The target is a Bacillota ferrous iron transporter FeoA-like domain-containing protein, possibly a single domain of it.

Target sequence: MALTKLGPGKNCRIKKINAGMMATKRLYEMGLNTGSKIKVVKNDIGPVIVSIYGNKIALGRGLAEKIIVVN

Starting antibody Fv, numbered sequentially along each chain: VH: EVQLVESGGGLVQPGGSLRLSCAASGFTLSSYYMNWVRQAPGKGLEWVGQISSEIDDSTTHYAESVKGRFTISRDDSKNSLYLQMNSLKTEDTAVYYCARRGDYDEDNPEYWGQGTTVTVSS VL: DIVMTQTPLSLSVTPGQPASISCKSSQSLVVVIGEGGVNWVLQKPGQSPQRLIYETSNRDSGVPDRFSGSGSGTDFTLKISRVEAEDVGVYYCMQSYQLWTFGQGTKLEIK

Folding the sequences together gives this model.
Amino acid sequence: MALTKLGPGKNCRIKKINAGMMATKRLYEMGLNTGSKIKVVKNDIGPVIVSIYGNKIALGRGLAEKIIVVN
Amino acid sequence: EVQLVESGGGLVQPGGSLRLSCAASGFTLSSYYMNWVRQAPGKGLEWVGQISSEIDDSTTHYAESVKGRFTISRDDSKNSLYLQMNSLKTEDTAVYYCARRGDYDEDNPEYWGQGTTVTVSS
Amino acid sequence: DIVMTQTPLSLSVTPGQPASISCKSSQSLVVVIGEGGVNWVLQKPGQSPQRLIYETSNRDSGVPDRFSGSGSGTDFTLKISRVEAEDVGVYYCMQSYQLWTFGQGTKLEIK
Repeated sequence: MALTKLGPGKNCRIKKINAGMMATKRLYEMGLNTGSKIKVVKNDIGPVIVSIYGNKIALGRGLAEKIIVVN
Repeated sequence: EVQLVESGGGLVQPGGSLRLSCAASGFTLSSYYMNWVRQAPGKGLEWVGQISSEIDDSTTHYAESVKGRFTISRDDSKNSLYLQMNSLKTEDTAVYYCARRGDYDEDNPEYWGQGTTVTVSS
Repeated sequence: DIVMTQTPLSLSVTPGQPASISCKSSQSLVVVIGEGGVNWVLQKPGQSPQRLIYETSNRDSGVPDRFSGSGSGTDFTLKISRVEAEDVGVYYCMQSYQLWTFGQGTKLEIK
């Protein structure tokens, strides 16, 4: 499912990233790659905020919908 | 070729209803966030509302000035976006645009239609 | 709601001279990755709006390089290095960080 469908407090793993090369590279540099475990902190109207290794990352919703997760 | 064509504008009395259409071609409408934006005569641009992509569950949001009176919907089989306007007021008089949101990736430019004019007058 | 405030609201510029428009947001528009910062939209007389700049500093395709955007956080600027007659219109800053909000617009006219 797309990351934007996962409610606050849910844990998941990144299965696939369907973004362009530049966006994917930037996600990888932040530690968000295939197999990464993340927790959704906030998902409402604005950016989706996730936690990875205790760090909070704000992802624009257009990018977040291209991140496929399993929970 | 991406195109957005608004229609359904016209003259309506206060308290009346009107439905605007936005026909999309050259892309799949349900894959994108779509916005309605209006512009009153001699005034600036005012955001009216948004429908998210199908992947983000087609969630709708509205400006406070229209909430409860306006409804955004999408018909995927016709690749069309709609704005149902109820309980119209004279301050709703404007040119109404539909617009496709651009996103972070460079190959998703923003597109605007030509606009359709709504006049609310007694 | 995120409020976008533009200054000035009107500019009258001699052709070939620079122009600068300021935009301030009521809250930070910083994202780590994604749709942050401001967009700049131009509406030429009698035309539909068209985006010029996205994510603060990126020019859309076909936008002349005399247009440049800068800024961060809450303070943003659009600059036109040499104004031409075709640049006449109303310039809006807007945010797409959380829904859409437009500034008041800045009308650019030629002297």

All structures and binding outcomes here are computed predictions, not measurements.

Candidate 1 changes S to T at heavy position 53, where the serine hydrogen-bonds to target E65. By your best estimate, does this strengthen, weaken or preserve binding?

Prediction: It preserves binding, and the starting design remains the incumbent. Heavy T53 keeps the hydrogen bond, probably because it retains a hydroxyl, and also rests against target E65. Heavy Y33 switches its hydrogen bond from target R61 to E65, while heavy D105 loses its salt bridge to target K66.

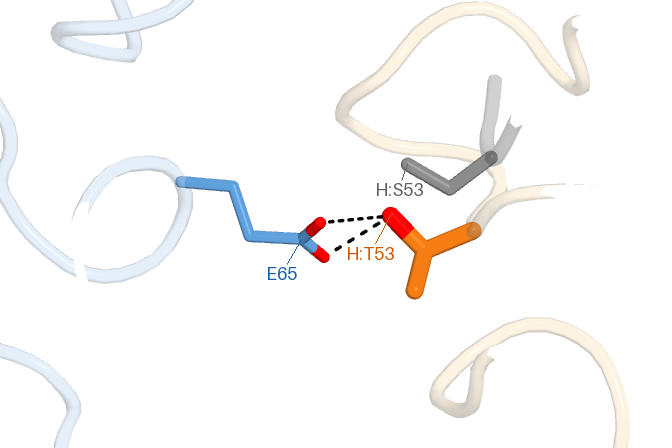
S to T at heavy position 53 beside target E65, with the old side chain gray, the new one orange and the target blue. Each close-up shows one of several predicted models, with close polar atoms joined by dashes; the description keeps to bonds found in a majority of the models.

Candidate 2 changes G to E at light position 34, which grazes target G60. Do you expect a better binder, a worse one or an equivalent?

Prediction: A worse binder. The candidate has no reliable pose, so its contacts are unknown. This turn of CDR-L1 may need glycine's small size or backbone freedom.

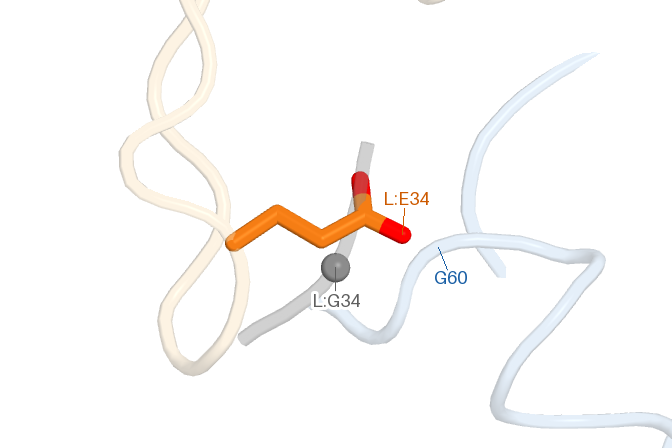
G to E at light position 34, with target G60.

Candidate 3 changes R to S at heavy position 101 and G to Y at light position 34. The arginine lightly brushes target R61 and G62, and the glycine target G60. Would the pair tend to improve or spoil predicted binding?

Prediction: It tends to spoil it, and the pose is uncertain. A second setback involving light G34 fits a need for glycine there, although the heavy edit could also be responsible.

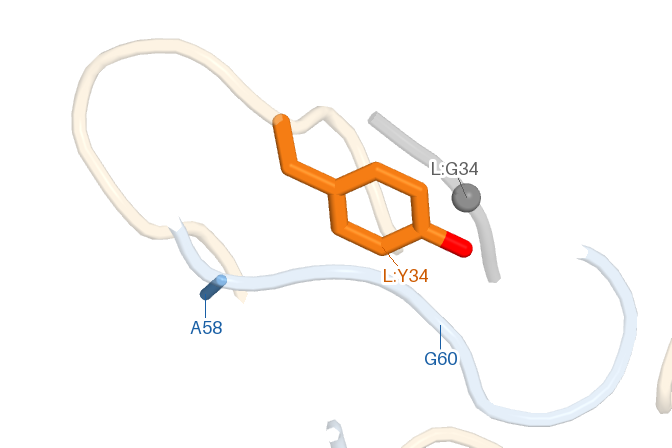
G to Y at light position 34, laid onto the incumbent's pose, with target A58 and G60.

Candidate 4 changes V to I at light position 32 and E to D at light position 35. The valine lies against target M30 and I57 and shares a backbone hydrogen bond with target A58. The glutamate hydrogen-bonds to the backbone of target R61 and G62. Would you expect weaker or stronger binding than the incumbent's?

Prediction: Weaker, most likely, with no dependable pose. Isoleucine may crowd its neighbours, or the shorter aspartate may fail to reach the target backbone.

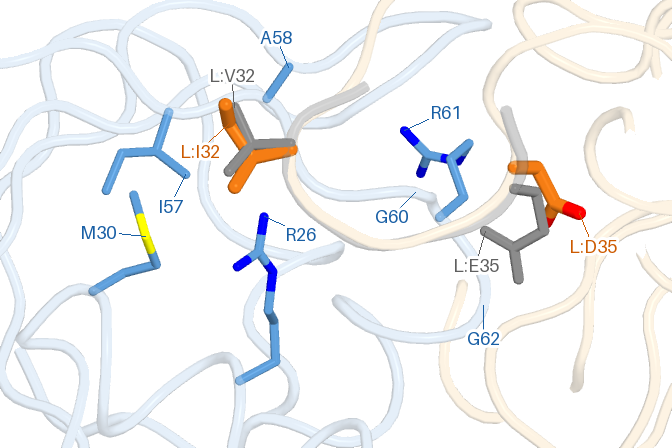
V to I at light position 32 and E to D at 35, with target R26, M30, I57, A58, G60, R61 and G62.

Candidate 5 changes S to T at heavy position 53, a hydrogen-bond partner of target E65, and P to R at heavy position 109, which has no stable target contact. Does this sacrifice predicted binding strength?

Prediction: No, strength improves, and both edits carry forward. Heavy T53 keeps the bond, and heavy Y33 again moves from target R61 to E65. Heavy D105 gains contact with target A19, while heavy Y104 leaves target A23. Threonine alone is neutral, which points to heavy R109, by itself or together with T53. The arginine makes no lasting contact, so its effect is presumably indirect.

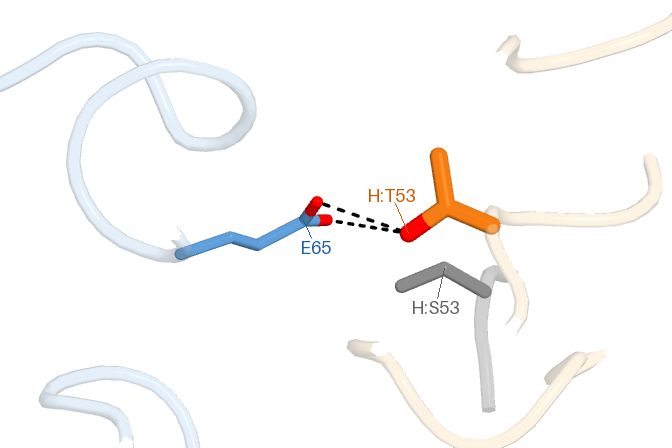
S to T at heavy position 53, with target E65.

Candidate 6 changes D to F at heavy position 56 and Y to L at light position 97. The aspartate forms a salt bridge with target R61 and touches the like-charged target E65, while the tyrosine rests on target P47. Do you estimate that binding is strengthened, weakened or preserved?

Prediction: Greatly weakened, with no trustworthy pose. Any relief of charge repulsion seems outweighed by losing the salt bridge, the aromatic ring against proline, or both.

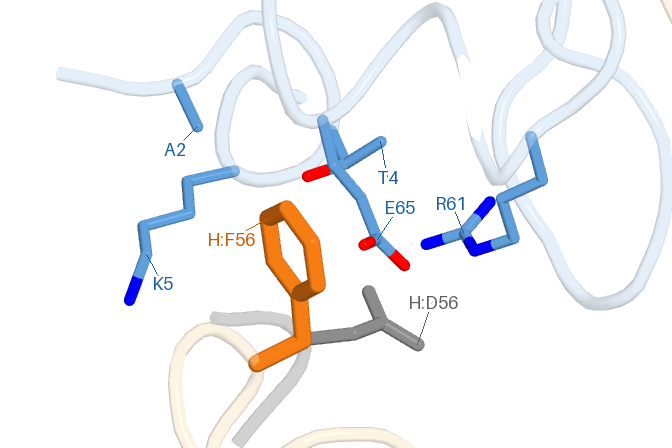
D to F at heavy position 56, laid onto the incumbent's pose, with target A2, T4, K5, R61 and E65.

Candidate 7 changes D to W at heavy position 103 and Q to L at light position 98. The aspartate pairs with target K66, and the glutamine lies against target I45 and G46. Is the predicted binder better, worse or equivalent?

Prediction: Far worse, and it cannot be placed reliably. Replacing a salt bridge with a bulky ring is a plausible cause, but the leucine may contribute.

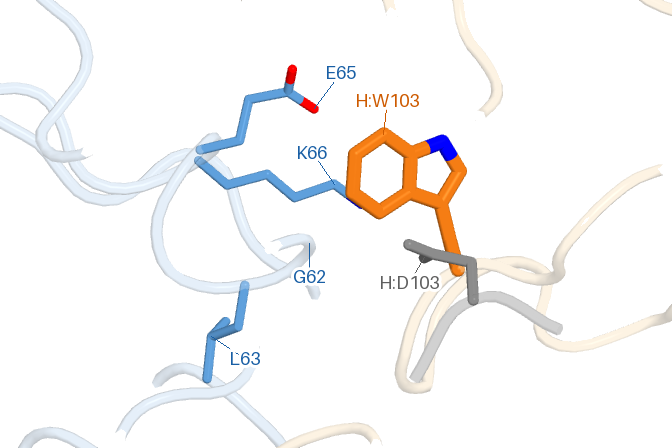
D to W at heavy position 103, with target G62, L63, E65 and K66.

Candidate 8 changes N to R at heavy position 108, a CDR-H3 residue without consistent target contact. Does this tend to improve or spoil modelled binding?

Prediction: It tends to improve it, and the candidate becomes the incumbent. Heavy R108 finds no steady partner either, so contacts do not explain the gain. A change in the loop's shape or charge is one possibility.

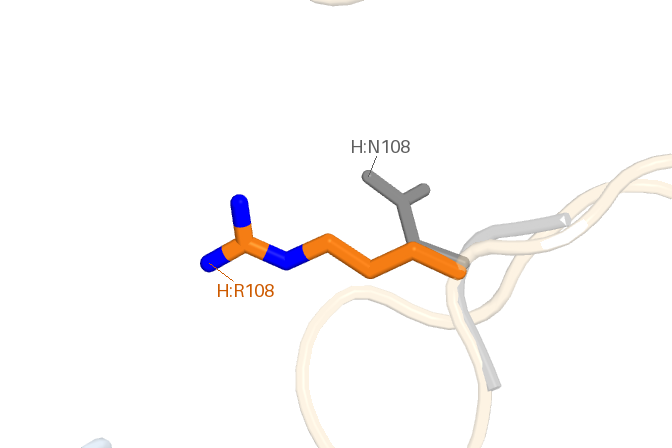
N to R at heavy position 108, with no target residue close enough to draw.

Candidate 9 changes Y to Q at heavy position 104 and D to L at heavy position 105. In the incumbent, the tyrosine hydrogen-bonds to target R26 and touches target L63. The aspartate contacts target A19 and A23, bonds to the backbone of target G20 and forms a salt bridge with target K66. Would you expect weaker or stronger binding?

Prediction: Much weaker, most likely, and no clear pose emerges. Leucine cannot make aspartate's polar bonds and glutamine lacks tyrosine's ring, so either loss could matter.

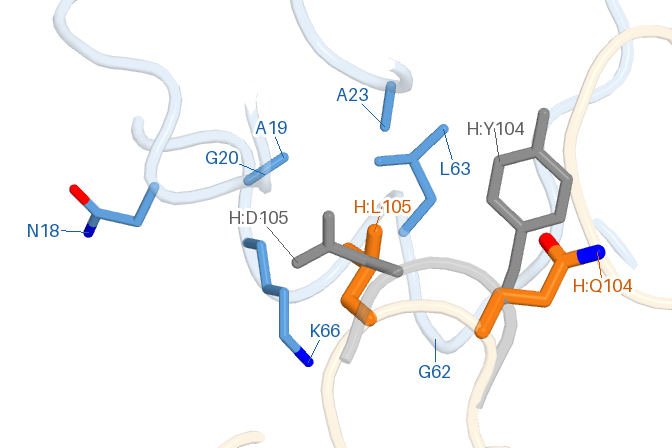
Y to Q at heavy position 104 and D to L at 105, with target N18, A19, G20, A23, G62, L63 and K66.

Candidate 10 changes Y to Q at heavy position 33 and D to Y at heavy position 57. The original tyrosine touches and hydrogen-bonds to target E65, and the aspartate forms a salt bridge with target K5. Is predicted strength sacrificed?

Prediction: Yes, it is. Heavy Q33 has no steady hold on the target, and heavy Y57 merely leans on target K5. Heavy Y104 also loses its bond to target R26, light I33 leaves target L27, and heavy D103 sits near the like-charged target E65. Both edits remove a polar partner from a charged target residue, which probably accounts for the decline.

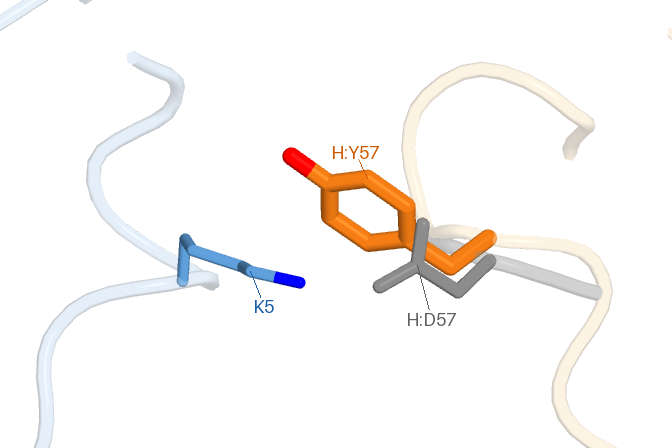
D to Y at heavy position 57, with target K5.

Candidate 11 changes D to S at heavy position 103, a salt-bridge partner of target K66, and Y to K at light position 97, which rests on target P47. By your estimate, does this strengthen, weaken or preserve binding?

Prediction: It weakens binding. Heavy S103 hardly reaches target K66, which picks up a salt bridge from heavy E106. Light K97 still meets target P47, but light V31 no longer does. New contacts, including a hydrogen bond from heavy D56 to target T4, apparently cannot make up for the lost acid, the lost ring, or both.

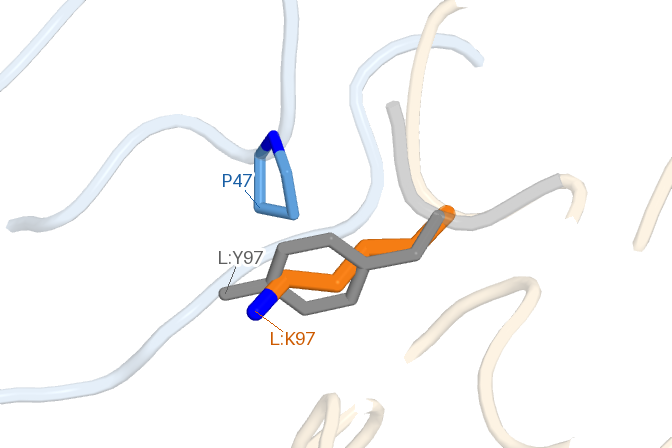
Y to K at light position 97, with target P47.

Candidate 12 changes I to T at heavy position 55 and E to D at light position 35. The isoleucine presses against target E65, while the glutamate now only skims target G60, R61 and G62. Do you expect a better, worse or equivalent binder?

Prediction: A worse binder. Heavy T55 only grazes target K5 and E65, light D35 stays in marginal contact, and heavy Y104 loses its bond to target R26. Both side chains shrink, so either could loosen the fit.

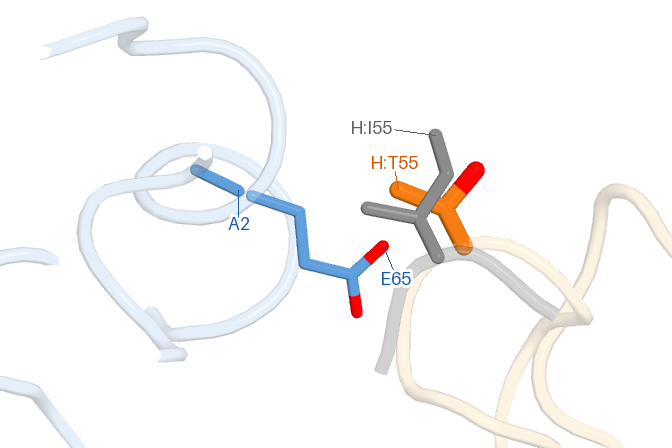
I to T at heavy position 55, with target A2 and E65.

Candidate 13 changes E to D at heavy position 106, which just brushes target K66. Would this tend to improve or spoil predicted binding?

Prediction: It tends to spoil it. Heavy D106 brushes the same lysine, so the contacts offer no explanation. With the charge unchanged, reach or loop conformation may matter.

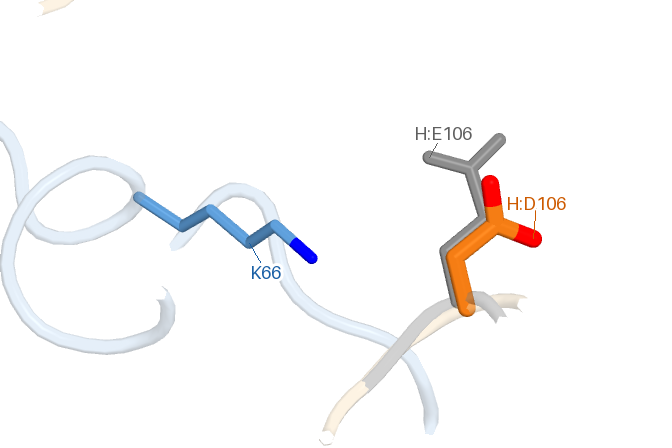
E to D at heavy position 106, with target K66.

Candidate 14 changes G to A at heavy position 102, which has no regular target contact, and Q to E at light position 98, which lies against target I45 and G46. Would you expect weaker or stronger binding than the incumbent's?

Prediction: Stronger, most likely, and both edits are kept. Heavy A102 gains no partner and light E98 keeps the same ones, leaving the gain unexplained by contacts. Alanine might stiffen CDR-H3, or glutamate might suit the target's many basic residues.

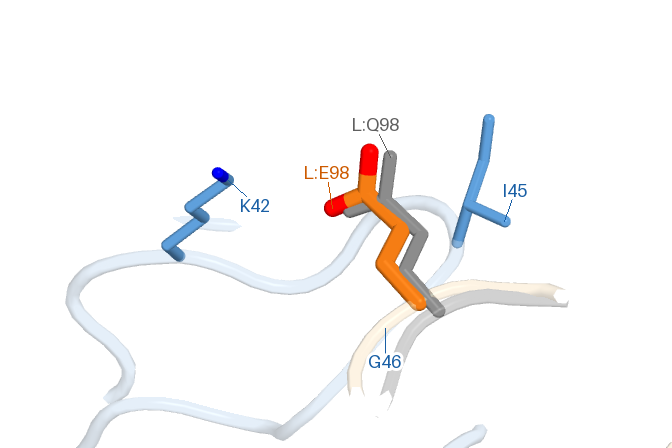
Q to E at light position 98, with target K42, I45 and G46.

Candidate 15 changes V to L at light position 38, where the valine has no persistent target contact. Does this sacrifice predicted strength?

Prediction: No, strength improves, making this the incumbent. Light L38 does not engage the target itself, but its loop fits more closely. Light V32 now rests against target A58, light I33 adds a backbone hydrogen bond to that residue, and light E35 settles on target G60. The larger side chain may support CDR-L1 from behind.

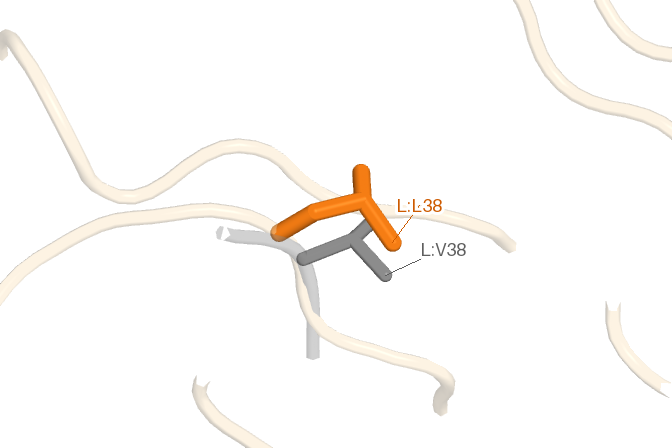
V to L at light position 38, with no target residue near enough to show.

Candidate 16 changes only I to T at heavy position 55, where the isoleucine presses against target E65. Do you estimate that this strengthens, weakens or preserves binding?

Prediction: It preserves binding, and the incumbent stays. Heavy T55 again only grazes target K5 and E65, so close packing here seems dispensable. That casts suspicion on light D35 in candidate 12, although the incumbent has changed since then.

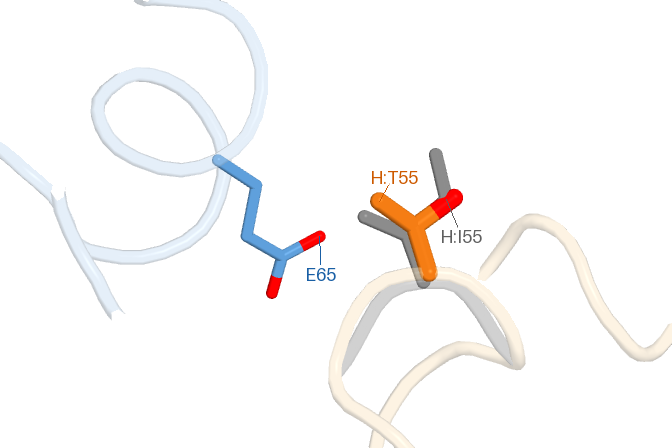
I to T at heavy position 55, with target E65.

Candidate 17 changes I to V at light position 33. The isoleucine nestles among target R26, L27, L59 and L63, and its backbone hydrogen-bonds to that of target A58 and G60. Is the predicted binder better, worse or equivalent?

Prediction: Equivalent, so the edit is not kept. Light V33 loses target R26 but retains the leucine contacts and backbone bonds, which probably matter more. Light V32 also stops packing against target A58.

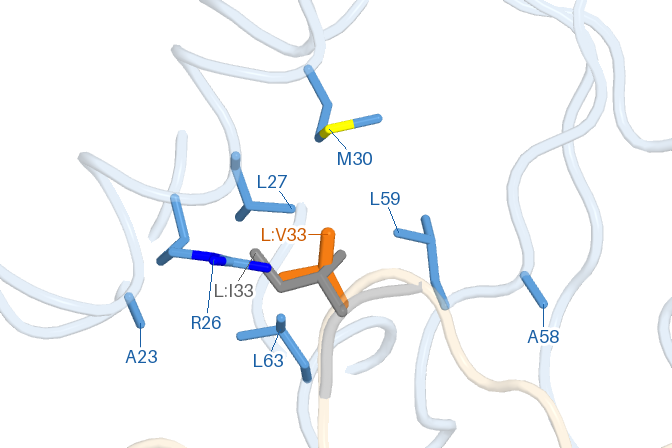
I to V at light position 33, with target A23, R26, L27, M30, A58, L59 and L63.

Candidate 18 changes V to F at light position 32, which touches target I57 and A58 and shares a backbone hydrogen bond with the latter. Does this tend to improve or spoil modelled binding?

Prediction: It seems to do neither, and the incumbent stands. Light F32 keeps the backbone bond and target I57, trading packing against target A58 for M30. Light E35 gains a bond to the backbone of target L63 but eases off target G60. The site appears to have room for a larger nonpolar group while the backbone pairing holds.

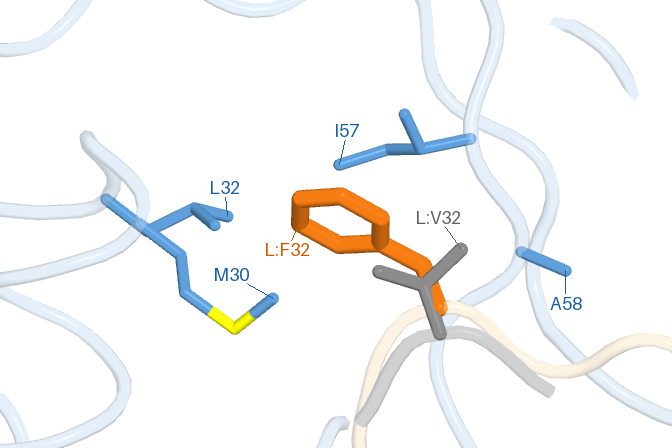
V to F at light position 32, with target M30, L32, I57 and A58.

The best design is candidate 15, which has a confidently modelled interface and is predicted to bind far better than the start. Its heavy chain carries S to T at position 53, G to A at 102, N to R at 108 and P to R at 109. Its light chain carries V to L at position 38 and Q to E at 98.

Final sequence: VH: EVQLVESGGGLVQPGGSLRLSCAASGFTLSSYYMNWVRQAPGKGLEWVGQISTEIDDSTTHYAESVKGRFTISRDDSKNSLYLQMNSLKTEDTAVYYCARRADYDEDRREYWGQGTTVTVSS VL: DIVMTQTPLSLSVTPGQPASISCKSSQSLVVVIGEGGLNWVLQKPGQSPQRLIYETSNRDSGVPDRFSGSGSGTDFTLKISRVEAEDVGVYYCMQSYELWTFGQGTKLEIK

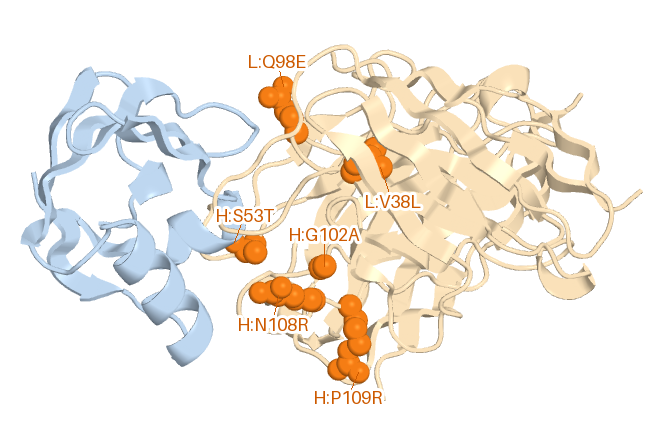
The final complex, with the target pale blue, the binder pale orange and the side chains that differ from the start as orange spheres.

The predictions favor a binder that meets this target's basic residues with acids: heavy D56 for target R61, heavy D57 for target K5, and heavy D103 and D105 for target K66. Hydroxyls at heavy positions 33 and 53 suit target E65, and the ring of heavy Y104 covers target M22, A23 and L63.

On the light chain, they favor backbone pairing with target A58 and G60 through nonpolar residues, V or F at position 32 and I or V at 33, followed by glycine at 34 and glutamate at 35. Light Y97, E98 and L99 cover the target loop from I45 to P47. Positions without direct contact also deserve attention, notably leucine at light 38 and arginine at heavy 108 and probably 109.

The predictions argue against enlarging light G34, shortening heavy E106 or light E35, and replacing the salt-bridging aspartates or interface tyrosines. For light E35, the aspartates and the tyrosines, the evidence comes from paired edits, so each one's individual share remains uncertain.